# Changing a nanobody against an anti-sigma factor antagonist

The starting design was a 112-residue nanobody that sat against a mostly helical surface of its target, an anti-sigma factor antagonist from Streptosporangiaceae.

Target sequence: MTMLSLTTTDHPAVTVITLDGEIDVLTADHLRQSIDQALARGRSRLVIDAAGLGFCDSGGLHTLIAGQRRATSAGGWLHLAHAHGYLQRLLELTQLIELFPRDPQLERLLRR

Starting nanobody: EVQLVESGGGLVQAGGSLRLSCVASGITISDNYMAWYRQPPGNERDWVATIYGDELYYADSVKGRFTVSRDNAKNTLYLQMNSLEPEDTATYYCWDILNDIWGQGTLVTVSS

The two are predicted to dock like this:
């Protein structure tokens, strides 16, 4: 059974969407909805914290790309924090790493 | 084809009012996240207001002065702007968040 848990936190400068679980065809819509809801509140500087993400397929990557385009369209950005495993491999295979710049300072702040 | 067309901009004295319209075709605005943004001369786009289902969201700078609404029969989004200030001078855009489609904008100039 595929599960994805999302927690959204609005900080003064950025909105962080923390992922725990797996993204595939069954759960990708939950990520899309979280991104949509942040944008609807005027939050266009987004961080997807993928530290707890155990799996991501091509549909999950497409959802991230669509979110990045909409955030950029609104004058913001979408960054990934702690991309690893399947997501990191997809980014490398598709040569899309540069669409999701790392922010080492923010990654440090999201860790305790 | 999806189109958003803004109108209702113009020159107004400080303290005055304007109502902007955004007519949509190719989508049904009641089913979508719809937002107003503005771009002051020489600056980045700033979020103004969003309507999502029955929820309304406003930027702090316009709360209490601006009201977003819609007319589903005319497929039209409105922004009622009252107590206008020179800082409200901008090109105003409507945005279909889900489809990432923007209108062409309508210019509002508020003179002191």
């Amino acid at each position: 059974m595929t599960m994805l848990s999302l927690t959204t936190t609005d900080h003064p400068a950025v909105t962080v969407i923390t992922l725990d679980g797996e993204i595939d065809v069954l759960t990708a819509d939950h990520l899309r909805q979280s991104i949509d809801q942040a944008l609807a509140r005027g939050r266009s500087r987004l961080v997807i914290d993928a530290a707890g993400l155990g799996f991501c397929d091509s549909g999950g990557l497409h959802t991230l790309i669509a979110g990045q385009r909409r955030a950029t369209s609104a004058g913001g950005w979408l960054h990934l924090a702690h991309a690893h495993g399947y997501l990191q491999r997809l980014l490398e295979l598709t040569q899309l790493i540069e669409l999701f710049p790392r922010d080492p300072q923010l990654e440090r702040l999201l860790r305790r | 084809e999806v189109q958003l067309v803004e109108s209702g901009g113009g020159l107004v004295q400080a303290g005055g009012s304007l109502r902007l319209s955004c007519v949509a075709s190719g989508i049904t605005i009641s089913d979508n996240y719809m937002a107003w943004y503005r771009q002051p001369p020489g600056n980045e786009r700033d979020w103004v207001a969003t309507i999502y289902g029955d929820e309304l969201y406003y930027a702090d700078s316009v709360k209490g002065r601006f009201t977003v609404s819609r007319d589903n029969a005319k497929n039209t989004l409105y922004l009622q702007m009252n107590s206008l200030e020179p800082e409200d001078t901008a090109t105003y855009y409507c945005w279909d968040i889900l489809n990432d489609i923007w209108g062409q904008g309508t210019l509002v100039t508020v003179s002191s």

Nothing was measured: all structures and effects on binding were predicted by a model. Residues are numbered sequentially along each chain, without an antibody numbering scheme.

The binder covered two patches. At the first, its Y33 lay against target D36 and A40, I97 against target L39 and A40, W47 against target R41 and G42, and Y57 against target R41, while T50 hydrogen-bonded to the backbone of target A40. At the second, binder Y37 and W95 met target A74, binder W95 and D100 met target R70, and binder D100 and W102 hydrogen-bonded to target S73.

Each mutant was made from the best binder so far, called the parent, and compared with it.

## T50V

T50, in CDR2, touched target A40 and hydrogen-bonded to its backbone. With valine there, the predicted association was far weaker than in the parent, and the mutant could not be placed reliably. Valine has threonine's shape without its hydroxyl, so the missing hydrogen bond was the likely cause.

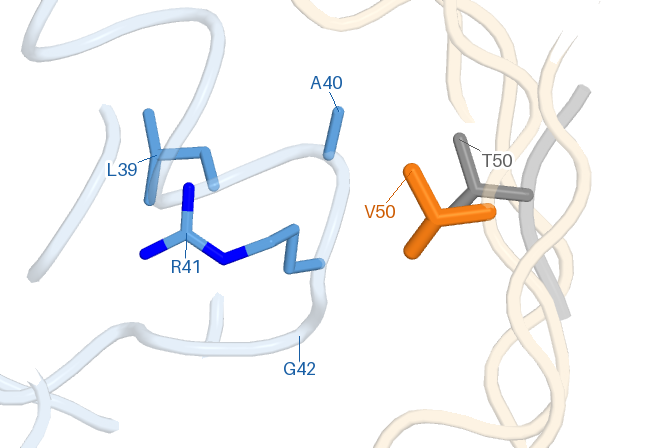
T50V laid onto the parent's pose near target L39, A40, R41 and G42, with the old side chain gray, the new one orange and the target blue. The close-ups each come from a single predicted structure, whose polar contacts are dashed; the description keeps to bonds found in a majority of the models.

## Y57E

Glutamate replaced Y57, a CDR2 residue resting against target R41. The predicted binding outlook was strongly negative, and no dependable arrangement emerged. Although glutamate can pair with arginine, its charge apparently could not substitute for a broad aromatic face.

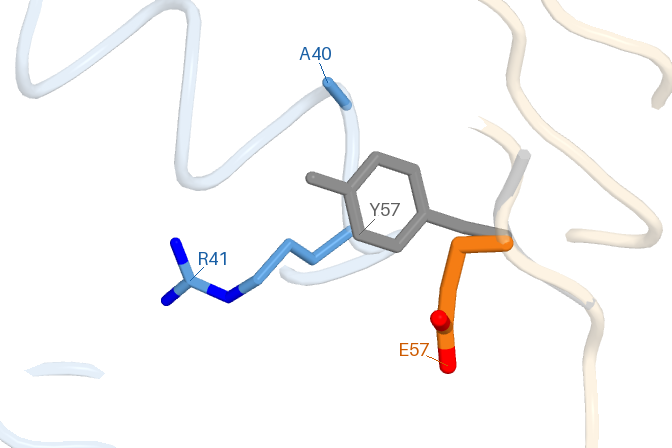
Y57E laid onto the parent's pose beside target A40 and R41.

## Y33F

This change removed the hydroxyl from Y33, which reached from CDR1 to target D36 and A40. The mutant was expected to bind far less avidly than the parent, and its position was uncertain. The hydroxyl seemed to matter, though the parent showed no hydrogen bond to explain why.

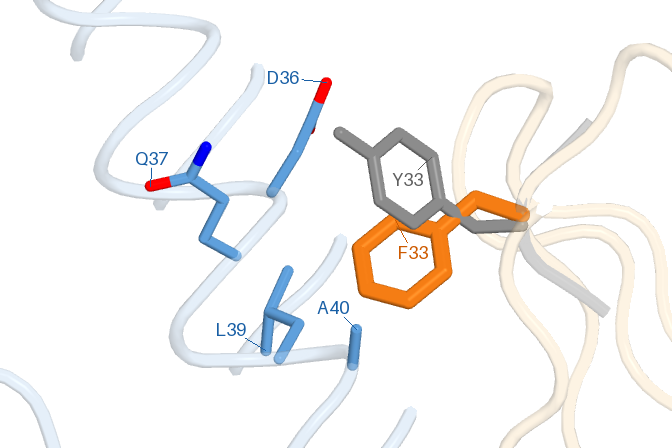
Y33F laid onto the parent's pose near target D36, Q37, L39 and A40.

## Y57N

Asparagine took the place of the Y57 ring beside target R41. The computed verdict was greatly reduced binding, with no trustworthy placement. A neutral polar residue had now fared like an acidic one, suggesting that loss of the ring was the shared problem.

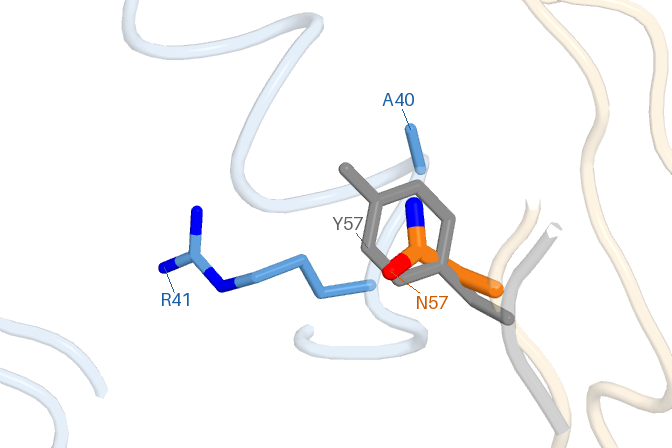
Y57N beside target A40 and R41.

## L98T

L98, in CDR3, only grazed target R32, D36 and R70 before it was changed to threonine. I'd call L98T a predicted winner for binding, and it became the parent. T98 hydrogen-bonded to target R70 through its own backbone, so the smaller side chain may have helped indirectly, by letting the loop settle.

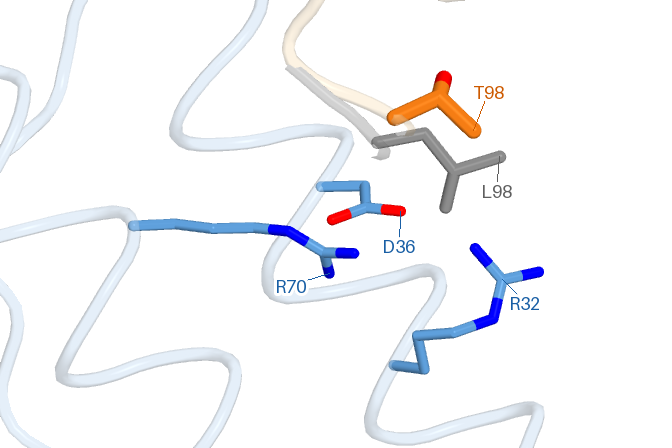
L98T near target R32, D36 and R70.

## Y33F with T98 present

Phenylalanine was tried again at Y33, which still contacted target D36 and A40. The modelled association was far weaker than in the parent. The complex was again poorly defined, reinforcing the inference that the ring alone was insufficient.

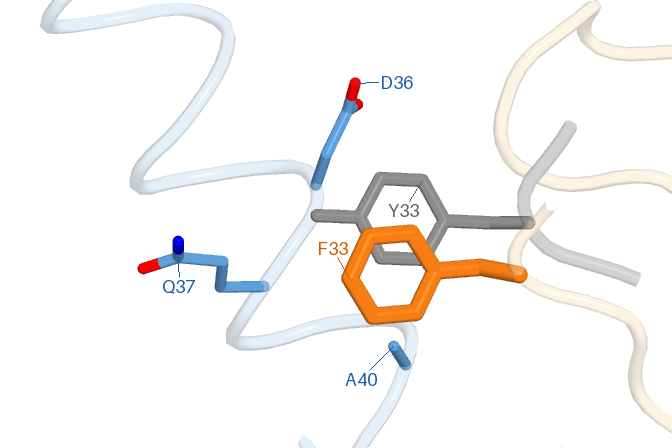
Y33F near target D36, Q37 and A40.

## D100Q

D100, a CDR3 aspartate lying against target R70, became glutamine. The predicted outlook for binding was sharply negative, and the mutant found no convincing position. A short acidic side chain probably suited the neighboring arginine better than a longer, neutral amide.

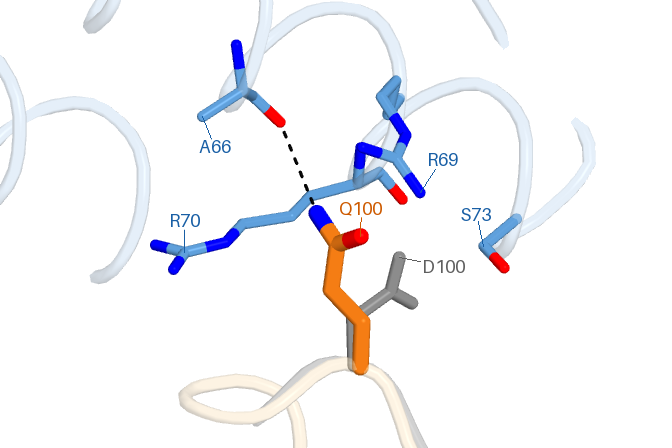
D100Q among target A66, R69, R70 and S73.

## I97L

Leucine replaced I97 of CDR3, which touched target L39 and A40 and, in this parent, hydrogen-bonded through its backbone to target R70. The mutant was expected to bind more avidly than the parent, and the change was kept alongside L98T.

L97 lay against target D36 and L39. Binder Y57 gained contact with target A40, while binder W102 lost contact with target A74. Moving the side chain's branch point preserved its size and hydrophobicity but perhaps improved the fit at the first patch.

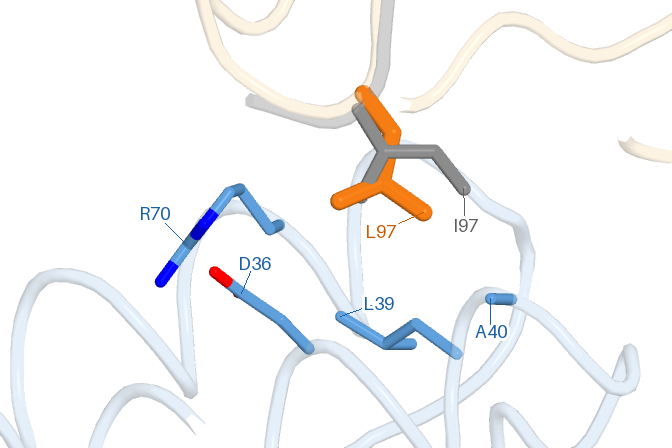
I97L among target D36, L39, A40 and R70.

## Y57W/L97Q/D100S

These changes spanned both patches. Y57 had touched target A40 and R41, L97 had touched target D36 and L39, and D100 had met target R70 and hydrogen-bonded to S73. The computed verdict was reduced binding.

The binder sat differently. W57 met target D36 and A40, Q97 hydrogen-bonded to the backbone of target L39 and touched G42, and S100 had no lasting partner. No single change could be blamed.

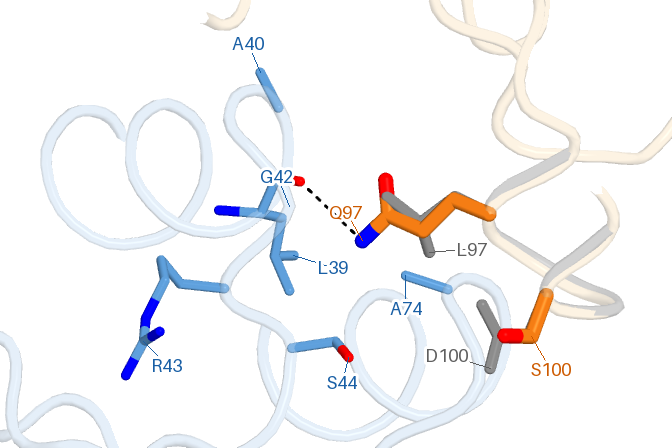
L97Q and D100S, with the parent laid onto the new pose, near target L39, A40, G42 and A74.

## D100S

Serine alone now replaced D100, the partner of target R70 and S73. I'd call D100S a predicted loser by a wide margin. S100 only brushed target R69, R70 and S73. Binder W95 left target R70 and hydrogen-bonded to S73, and binder L97 gained target A40. These gains apparently could not offset the loosened hold on the arginine.

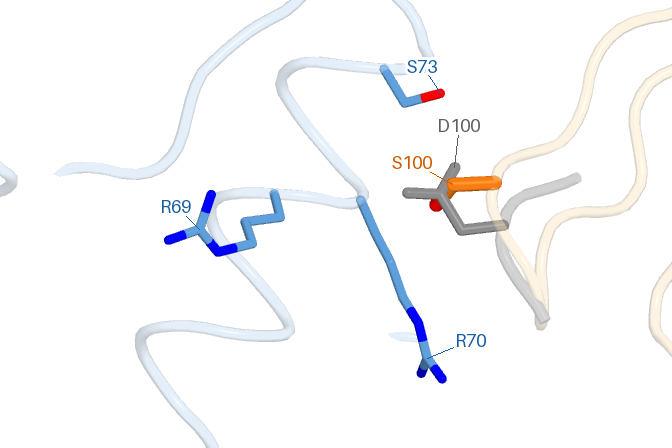
D100S near target R69, R70 and S73.

## M34I

M34, a CDR1 residue without persistent target contact, became isoleucine. The predicted association was far weaker than in the parent. I34 did not engage the target either, so contacts did not explain the loss. This position usually points into a nanobody's core, making an indirect effect possible.

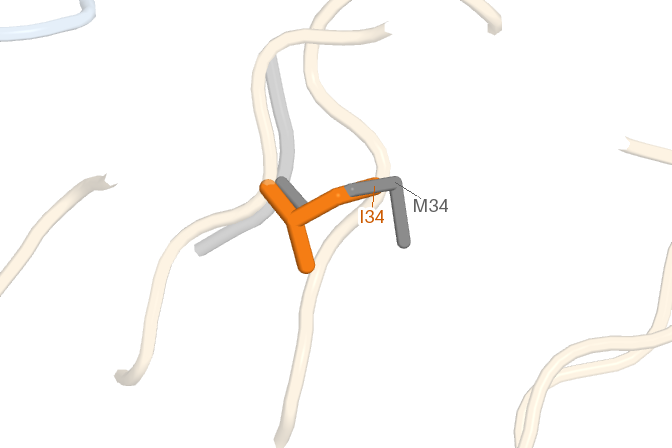
M34I, with no target residue close enough to draw.

## G53N

Asparagine replaced G53 of CDR2, which had no regular partner on the target. The modelled binding outlook was strongly negative, with no reliable docking arrangement. Glycine permits unusual backbone angles, so the change may have disturbed the loop between binder T50 and Y57.

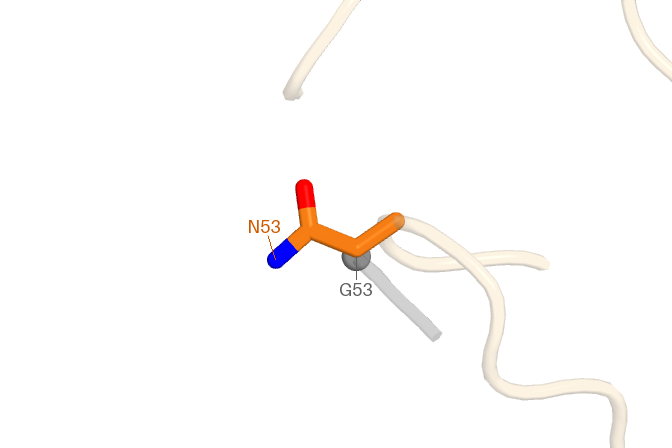
G53N, with no target residue near enough to show.

## D31G/T98N/N99R

Of these positions, T98 lightly touched target R70, while D31 in CDR1 and N99 in CDR3 made no sustained contact. The mutant was expected to bind more avidly than the parent, and all three changes were carried forward.

N98 skimmed target D36 and R70, G31 and R99 remained unengaged, and binder L97 gained contact with target A40. The loops may have adjusted favorably, but the credit could not be assigned to any one change.

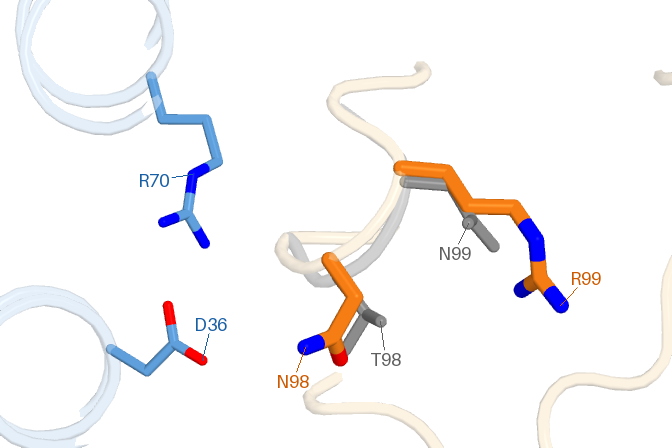
T98N and N99R with target D36 and R70.

## L97P

Proline replaced L97, now nestled against target D36, L39 and A40. The predicted verdict was reduced binding. P97 gave up those contacts and made a backbone hydrogen bond to target R70, which binder D100 no longer rested against. Binder Y33 gained a hydrogen bond to the backbone of target D36, and binder Y52 reached target D36 and Q37. The lost packing seemingly outweighed these additions.

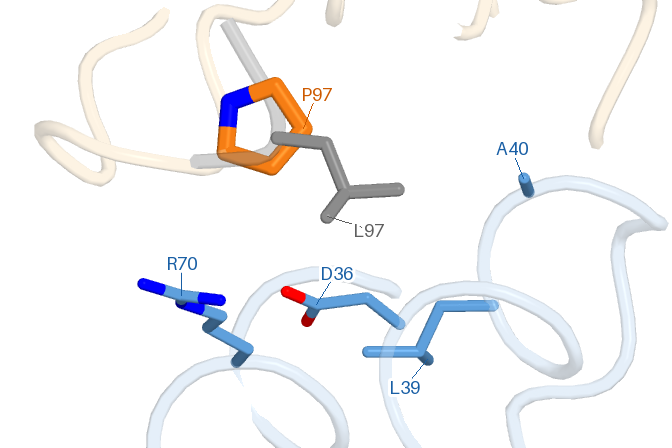
L97P among target D36, L39, A40 and R70.

## Y33V/Y57E/D100G

This mutant altered Y33 at target D36 and A40, Y57 at target A40 and R41, and D100 at target R70 and S73. I'd call it a heavy loser for predicted binding. It could not be positioned with any certainty. The effects were inseparable, though each position had already been sensitive to single changes.

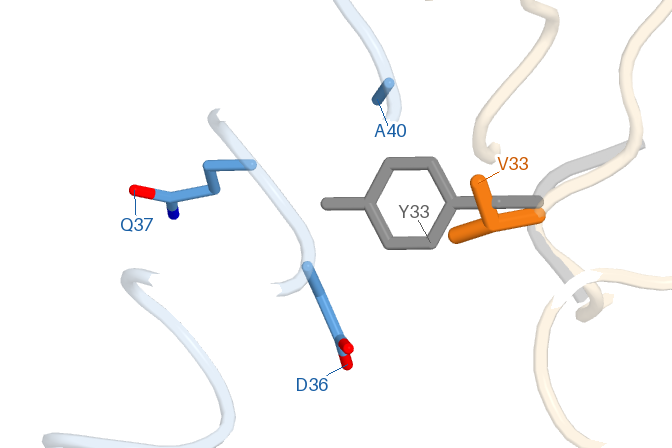
Y33V laid onto the parent's pose near target D36, Q37 and A40.

## M34I with G31, N98 and R99 present

Isoleucine was tried again at M34, which still lacked a stable target contact. The predicted association was about as strong as in the parent, which was retained. I34 likewise made no steady contact. The contrast with the earlier M34I mutant suggested that the cost of a change can depend on the surrounding loops.

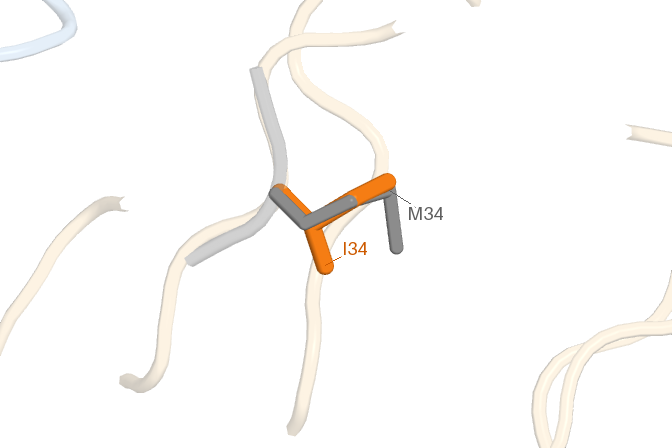
M34I, with no target residue within drawing distance.

## T50Y/N98D/D100I

Before these changes, T50 hydrogen-bonded to the backbone of target A40, N98 grazed target D36 and R70, and D100 engaged target R70 and S73. The computed binding outlook was very negative.

The binder moved to a different surface. Y50 hydrogen-bonded to target H62 and touched I65 and L96, D98 hydrogen-bonded to target S58, and I100 brushed target L93. Replacing a polar anchor at each patch probably undermined the original arrangement.

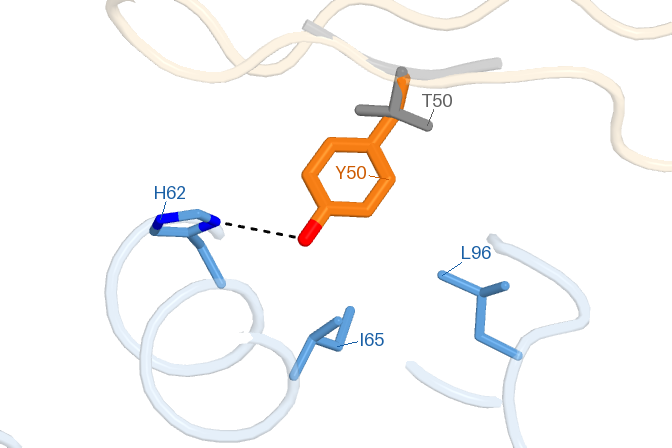
T50Y, with the parent laid onto the new pose, near target H62, I65 and L96.

## Y57N/L97V/R99N

In the parent, Y57 met target A40 and R41, L97 met target D36, L39 and A40, and R99 had no steady partner. The mutant was expected to bind far less avidly. Neither N57 nor N99 held the target, V97 kept only target D36 and L39, and binder Y33 gained target Q37. Y57N plausibly contributed, having been costly alone in an earlier parent.

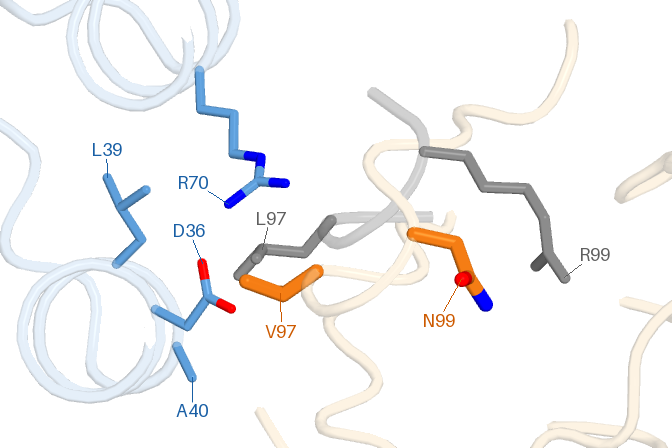
L97V and R99N with target D36, L39, A40 and R70.

## L97W

Tryptophan replaced L97 against target D36, L39 and A40. The modelled verdict was greatly reduced binding, and no credible placement was found. The indole was probably too bulky for a space that accommodated leucine.

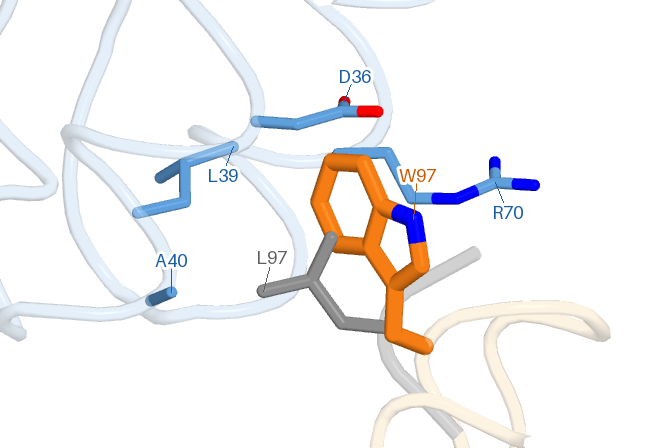
L97W among target D36, L39, A40 and R70.

## The resulting design

The best design overall was the D31G/T98N/N99R mutant, which differed from the start by D31G/I97L/L98N/N99R.

Final nanobody: EVQLVESGGGLVQAGGSLRLSCVASGITISGNYMAWYRQPPGNERDWVATIYGDELYYADSVKGRFTVSRDNAKNTLYLQMNSLEPEDTATYYCWDLNRDIWGQGTLVTVSS

It was predicted to bind far better than the starting design. Its confidently modelled interface retained both patches and included a hydrogen bond from binder framework residue R45 to the backbone of target S73.

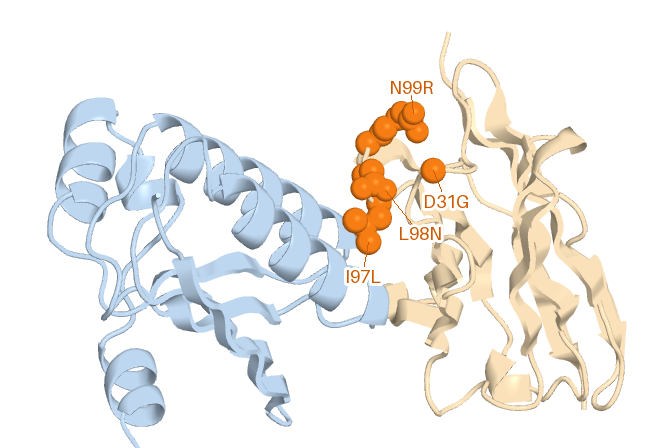
The final complex, with the target pale blue, the binder pale orange and side chains that differ from the start as orange spheres.

## What this target wants from a binder

Around target D36 to G42, the predictions favor tyrosines at binder positions 33 and 57, a threonine at 50 able to hydrogen-bond to the backbone of target A40, and a medium-sized aliphatic residue at 97, with leucine the best tried. At target R70 and S73, they favor a short acidic side chain, aspartate, at binder position 100. Binder Y37, R45, W47, W95 and W102 complete the interface, although their importance was never tested by substitution.

The predictions disfavor removing the hydroxyl at binder position 33 or 50, the ring at 57 or the charge at 100, and likewise placing proline or tryptophan at 97. Peripheral positions 31, 98 and 99 offer room for change. A lack of contact does not guarantee such freedom, however: G53N was very costly, and M34I was tolerated in only one of two parents.